Substitutions in a minibinder against a Bradymonadales DUF427 domain-containing protein

Target sequence: MSLHTSPSQESIWEYPTPPALEPNRRHIRVLVGRTAVADSTRTLRLVHTGHPPHYYIPPEDVRLDLLQSSSHCSFCEWKGVATYFDLRLGSTLIEAAAWTYLRPPRNFQALRDYIAFFPHKVDRCLVDHMSVSPEAQPERGGWITPDLVGPFR

Starting binder, 84 residues: GLKKVAKKAEKNYKIKKPTKSALKKAEKMFYRIADSFEEEGIKLTEKQKEKIQQLLIVYYALNLPGEPFIILAGNIIVFKGAPV

Predicted starting complex, target first:
């Protein structure tokens, strides 16, 4: 237990370009209602100048039984083609709630098959006990936590 | 090249005639994107290809910052200046 638990200030403008992956041992959870769709302490954190981080979760820590392939896809110059998943919980369908890179370029090979979630499409995302806010353009998928310093786009 | 598509982009997005340099950049990036989608087994329709080409032309003609970012949601293509 930390006696001095307060968020350190971390400027998103000090992140690298090109983007970098770093191991993350903080507790990542993705929640829809009472369901933990993802729960992990072994994610990869993607940081890029001027953007809040993405958290890429190993598929072993994701409720894959709740994910369905989507026709949605996208292209990133560094990470390649992203494919997307819909999230199904009973009769509820959340379209394009998550994404993955099946064949990332060599510099991002560690990302392969890891899954990231849009914070605006689920009920709650957590980094340890910090609640995540989506970006103003939430389709960018960044996770804003109280320890981050902007400006945020 | 992309000259015919550039005229459509000029009309549809109300931009000035792109420079030869902008068209060359758009063409190069288009083939990178198309090749990447092909490697994933994702077949782009001719309508999707033309839309991507127009958006790339606009992107480079306006000298927008960052890198082009393209989302395909069925027939909808979303262009953003930053990657997911």
């Amino acid at each position: 237990m930390s006696l001095h638990t307060s968020p350190s200030q971390e400027s998103i403008w000090e992140y690298p370009t090109p983007p970098a992956l770093e191991p993350n041992r903080r507790h990542i959870r993705v929640l829809v209602g009472r369901t933990a769709v993802a729960d992990s302490t072994r994610t990869l954190r993607l940081v890029h100048t001027g953007h809040p981080p993405h958290y890429y979760i190993p598929p072993e820590d994701v409720r894959l039984d709740l994910l369905q392939s989507s026709s949605h896809c996208s292209f990133c110059e560094w990470k390649g083609v992203a494919t997307y998943f819909d999230l199904r919980l009973g009769s509820t369908l959340i379209e394009a709630a998550a994404w993955t890179y099946l064949r990332p370029p060599r510099n991002f090979q560690a990302l392969r098959d890891y899954i990231a979630f849009f914070p605006h499409k689920v009920d709650r995302c957590l980094v340890d006990h910090m609640s995540v806010s989506p970006e103003a353009q939430p389709e960018r998928g960044g996770w804003i936590t109280p320890d981050l310093v902007g400006p945020f786009r | 090249g992309l000259k015919k598509v550039a005229k459509k982009a000029e009309k549809n997005y109300k931009i000035k005639k792109p420079t030869k340099s902008a068209l060359k950049k758009a063409e190069k990036m288009f083939y990178r994107i198309a090749d990447s989608f092909e490697e994933e087994g994702i077949k782009l329709t001719e309508k999707q290809k033309e839309k991507i080409q127009q958006l790339l032309i606009v992107y480079y003609a306006l000298n927008l910052p960052g890198e082009p970012f393209i989302i395909l949601a069925g027939n909808i293509i979303v262009f953003k200046g930053a990657p997911v």

The site centred on the target strand running from Cys73 to Cys76. In the starting design, Ile33, Ser36 and Phe37 of the binder's second helix lay against target Phe75, while Ile70 and Leu72 of its first strand paired with the target's backbone. All structures and binding outcomes here were computed rather than measured. Residues belong to the binder unless marked as the target's.

Against the starting design, the mutant changing isoleucine 77 to threonine and proline 83 to alanine won on predicted affinity by a wide margin. Ile77, in the second strand, had made no steady contact. In a shifted pose, Thr77 hydrogen-bonded to target His72 and paired with the backbone of target Cys73 and Phe75, while Asn75 bonded to target Ser71 and His72. Position 83, in the terminal loop, gave up its packing on target Cys76. The new strand pairing plausibly helped, though neither substitution was tested alone. This became the current lead.

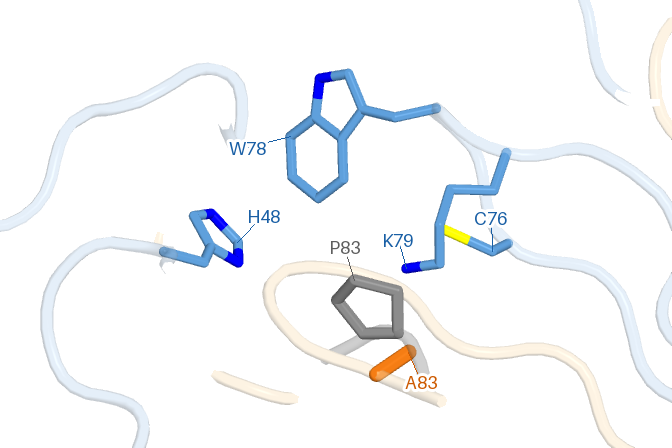
Proline 83 to alanine near target His48, Cys76, Trp78 and Lys79, with the old side chain gray, the new one orange and target residues blue. Dashes in these pictures mark polar contacts in a single prediction; the description keeps to bonds found in a majority of the models.

When valine 78 was changed to methionine, predicted affinity fell sharply. Val78, in the second strand, had packed against target Phe75, whereas methionine found no steady partner. The binder moved, and Asn75 lost its bonds to target Ser71 and His72. A short, branched side chain probably suited both the strand and the aromatic ring it met.

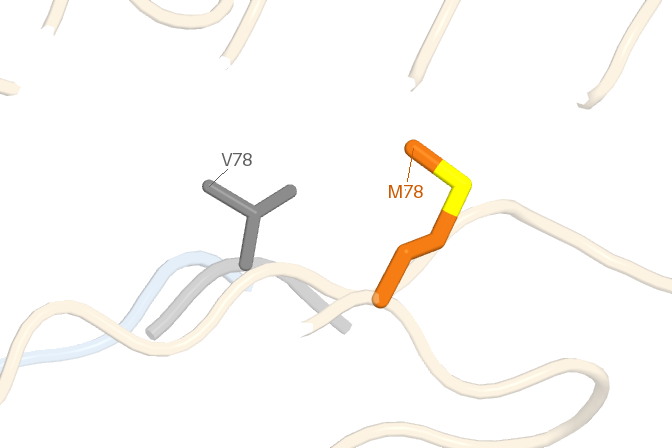
Valine 78 to methionine, with the old binder laid onto the new pose and no target residue close enough to draw.

According to the structural model, proline 68 to valine greatly decreased binding. This loop proline had rested on target Arg140. Valine instead made backbone bonds to target Glu77, in an altered pose that cost Asn75 its hydrogen bonds. Proline's rigid ring may have helped hold the loop in place.

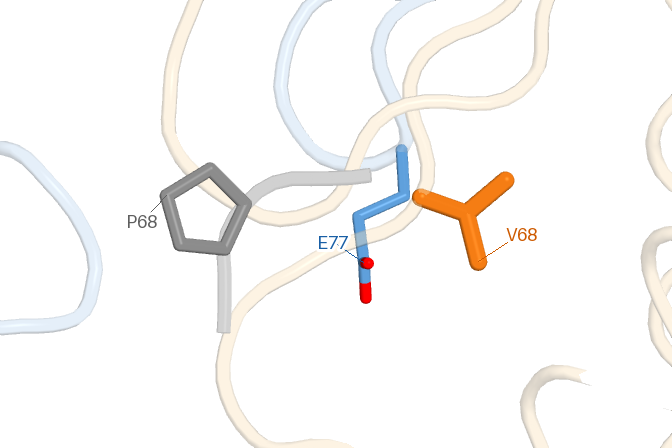
Proline 68 to valine near target Glu77, with the old binder laid onto the new pose.

The mutant combining methionine 29 to glutamine, asparagine 75 to methionine and valine 84 to alanine lost heavily to the current lead on predicted affinity. It could not be placed reliably on the target. Helical Met29 had been peripheral, but methionine could not reproduce Asn75's side-chain bond to the backbone of target Ser71, and alanine offered less surface than Val84 had laid on target Trp99 and Arg140. Either loss could have mattered.

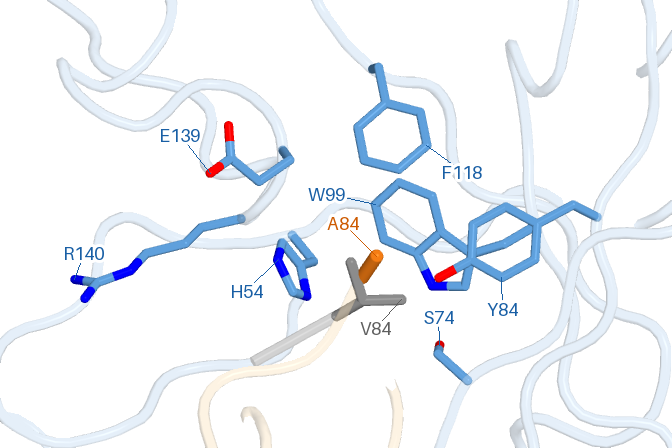
Valine 84 to alanine among target Tyr84, Trp99, Phe118 and Arg140.

With isoleucine 70 to leucine and phenylalanine 79 to methionine, predicted affinity fell. Leu70 packed on target Glu139, which isoleucine had only grazed. Met79, in the second strand, kept the backbone bond to target Phe75 but lost the ring's packing on target Ser74, and Pro68 left target Arg140. A flexible chain may have been a poor replacement for a flat ring.

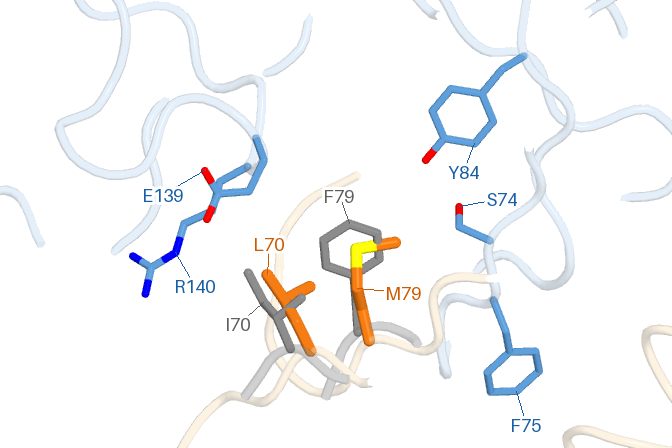
Phenylalanine 79 to methionine and isoleucine 70 to leucine near target Ser74, Phe75, Glu139 and Arg140.

In the model, isoleucine 70 to glycine together with glycine 81 to valine greatly decreased binding. No dependable complex emerged. Ile70 had made little contact, but glycine tends to destabilize strands. Gly81, in the terminal loop, had bonded through its backbone to target Glu77, where a branched side chain may not have fitted.

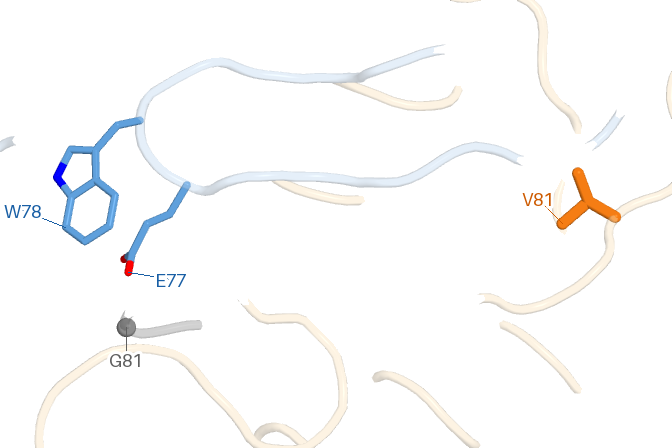
Glycine 81 to valine near target Glu77 and Trp78, with the mutant laid onto the earlier pose.

Against the current lead, alanine 82 to glycine won on predicted affinity. Alanine had brushed target His48 and His51, and glycine also came near target Trp78 and Arg140. Ile70 and Ala83 now packed on that arginine, and Val84 bonded to its backbone. Removing the methyl group probably let the terminal loop settle closer. This mutant became the current lead.

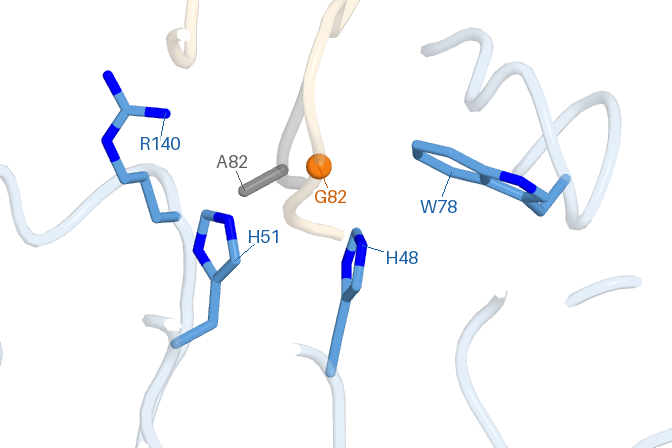
Alanine 82 to glycine near target His48, His51, Trp78 and Arg140.

When tyrosine 31 to aspartate, proline 65 to glutamate and leucine 72 to lysine went in together, predicted affinity rose. Positions 31 and 65 had no steady target contact before or after. Leu72 had lost its contacts by this stage, but lysine reached a salt bridge with target Glu139. Val84 also traded several backbone bonds for packing on target Tyr84. The charge pair was a plausible cause, though never isolated, and all three substitutions were carried forward.

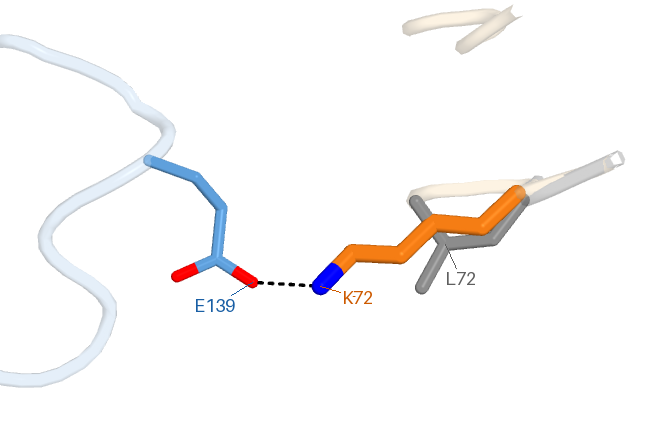
Leucine 72 to lysine beside target Glu139.

According to the model, glutamate 40 to leucine, proline 68 to tyrosine and alanine 83 to glutamate together left binding about unchanged. Leu40, in the second helix, kept the packing on target Val81 and Arg103 but lost the salt bridge to the latter. Tyr68 added a hydrogen bond to target His51, and Glu83 bonded to target His48 and paired with target Lys79. Glu67 lost its salt bridge to target Arg153. Gains and losses may have cancelled, and the current lead stayed.

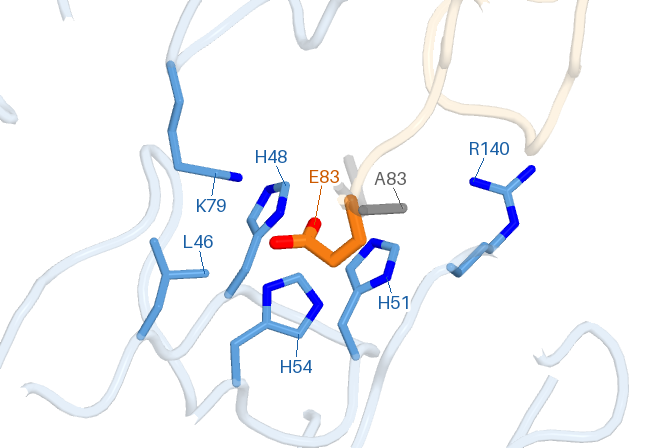
Alanine 83 to glutamate near target His48, His51, His54, Lys79 and Arg140.

The serine 36 to threonine mutant roughly tied with the current lead on predicted affinity. Both small helical side chains packed on target Phe75, so the extra methyl group seemed to be tolerated without adding much. Serine was kept.

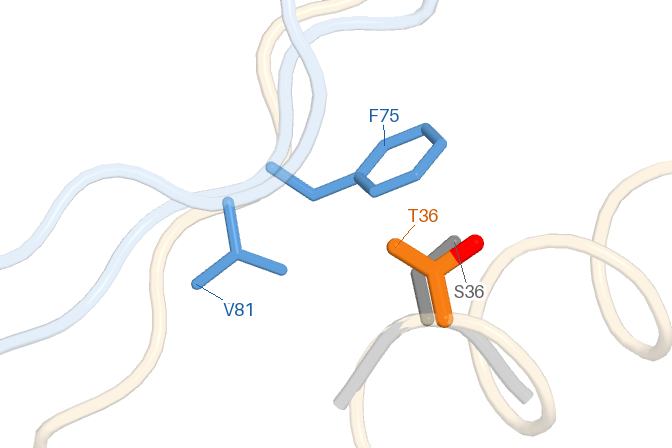
Serine 36 to threonine beside target Phe75 and Val81.

With isoleucine 76 to methionine, glycine 81 to isoleucine and glycine 82 to serine, predicted affinity fell steeply. Position 76, in the second strand, lost its slight contact with target Cys73. Ile81 lacked glycine's backbone bonds to target His51 and Glu77, and Ser82 only skimmed target Arg140. The pose moved, suggesting that the added side chains pushed the loop away.

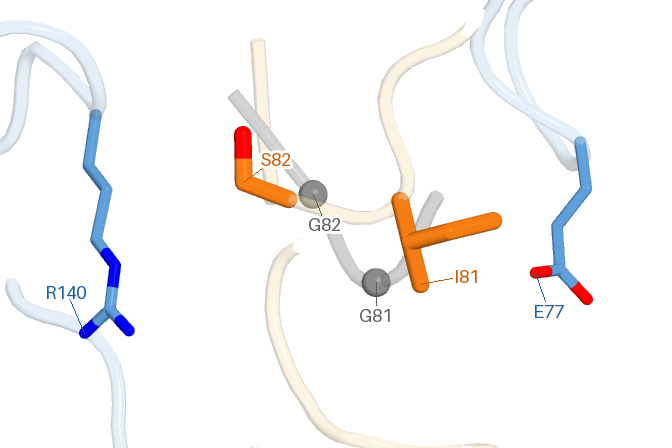
Glycine 81 to isoleucine and glycine 82 to serine near target Glu77 and Arg140, with the old binder laid onto the new pose.

In the model, glutamate 40 to alanine with phenylalanine 79 to valine greatly decreased binding. Ala40 still touched target Val81 but lost both packing and charge pairing with target Arg103. Val79 kept its backbone bond but no longer packed on target Ser74 or Glu139. Both shorter side chains probably left gaps.

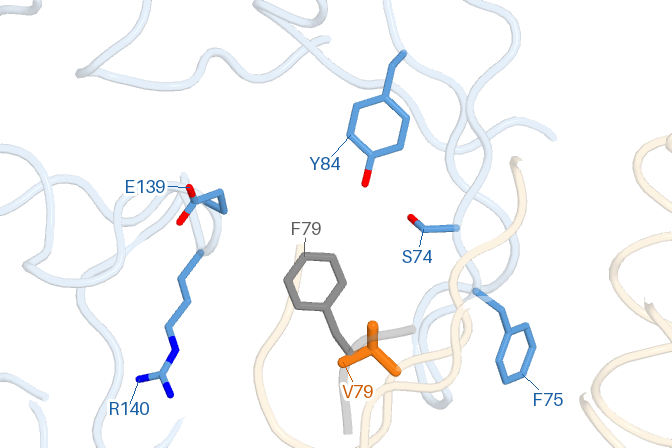
Phenylalanine 79 to valine near target Ser74, Phe75, Glu139 and Arg140.

Against the current lead, isoleucine 76 to methionine with phenylalanine 79 to tyrosine lost on predicted affinity. Met76 packed more closely on target Cys73. Tyr79 stayed on target Ser74, exchanged packing on target Glu139 for a hydrogen bond to its backbone, and added a backbone bond to target Glu77. Val84 left target Tyr84, but the contacts did not clearly explain the decline.

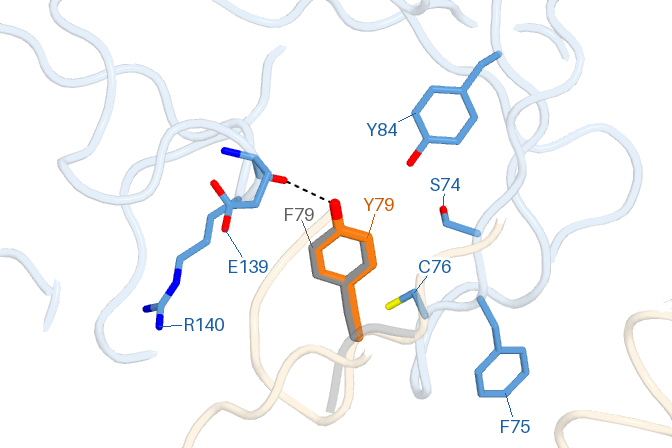
Phenylalanine 79 to tyrosine near target Ser74, Phe75, Tyr84 and Glu139.

When glycine 82 became glutamine, predicted affinity fell. Glutamine packed on target His51, but Phe79 left target Glu139, Ala83 lost its bond to target Lys79, and Val84 came off target Tyr84. As with alanine earlier, a side chain here seemed to hinder the neighbouring residues.

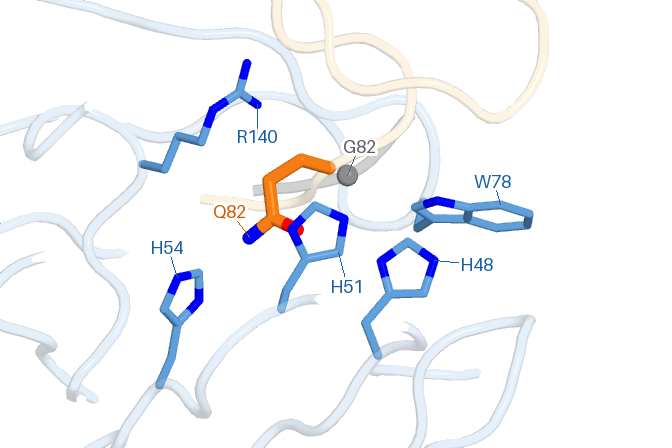
Glycine 82 to glutamine near target His48, His51, Trp78 and Arg140.

According to the model, phenylalanine 79 to valine on its own decreased binding. The backbone bond to target Phe75 survived, but the ring's packing on target Ser74 and Glu139 disappeared, as did Lys72's salt bridge. The drop was milder than when Ala40 accompanied it, suggesting that shortening Glu40 had carried its own cost.

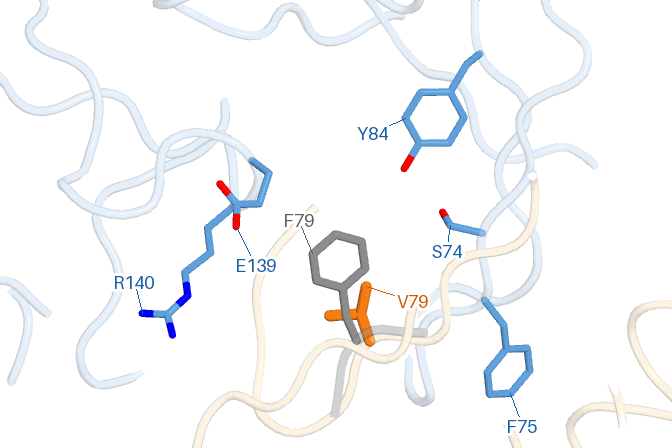
Phenylalanine 79 to valine near target Ser74, Tyr84, Glu139 and Arg140.

The mutant combining isoleucine 76 to arginine, glycine 82 to alanine and alanine 83 to leucine lost heavily on predicted affinity. Its position on the target was too uncertain to read contacts from. It put a charge where Ile76 had grazed target Cys73, restored the less favorable alanine at 82, and added bulk where Ala83 had met target Arg140. Their separate effects remained unknown.

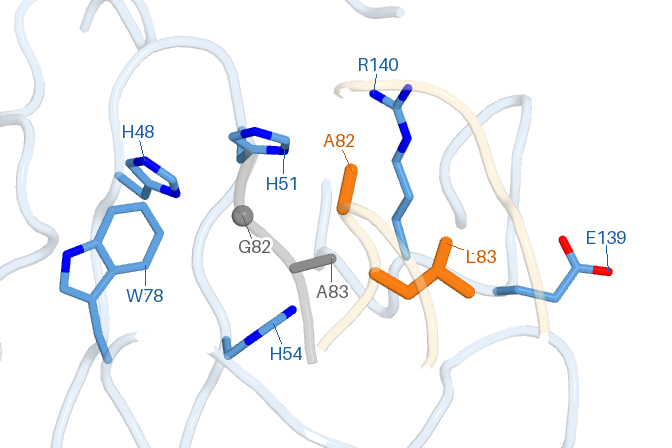
Alanine 83 to leucine and glycine 82 to alanine near target His48, His51, Trp78 and Arg140.

The best design therefore carried Asp31, Glu65, Lys72, Thr77, Gly82 and Ala83. It had a confidently modelled interface and far better predicted binding than the start.

Final binder: GLKKVAKKAEKNYKIKKPTKSALKKAEKMFDRIADSFEEEGIKLTEKQKEKIQQLLIVYYALNLEGEPFIIKAGNITVFKGGAV

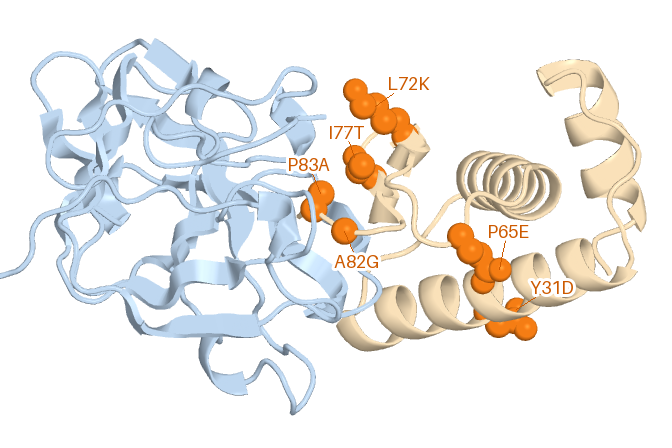
The whole final complex, with the target pale blue, the binder pale orange and side chains that differ from the start as orange spheres.

The predictions favor a binder that pairs its backbone with target Cys73 and Phe75, here through Asn75, Thr77 and Phe79, and surrounds the ring of target Phe75 with Ile33, Ser36, Phe37 and Val78. They favor compact valine at 78, phenylalanine at 79, and serine or threonine at 36. Glycines at 81 and 82 appear to let the terminal loop lie close, with hydrophobic Val84 against target Tyr84, Trp99 and Phe118. Complementary charges lined the rim, though none was tested alone: Glu39 and Glu40 with target Arg103, Glu67 with target Arg153, Lys72 with target Glu139, and Lys80 with target Glu77. The predictions argue against methionine at 78, valine at 68, a smaller side chain at 79 or 40, and added side chains at 81 or 82.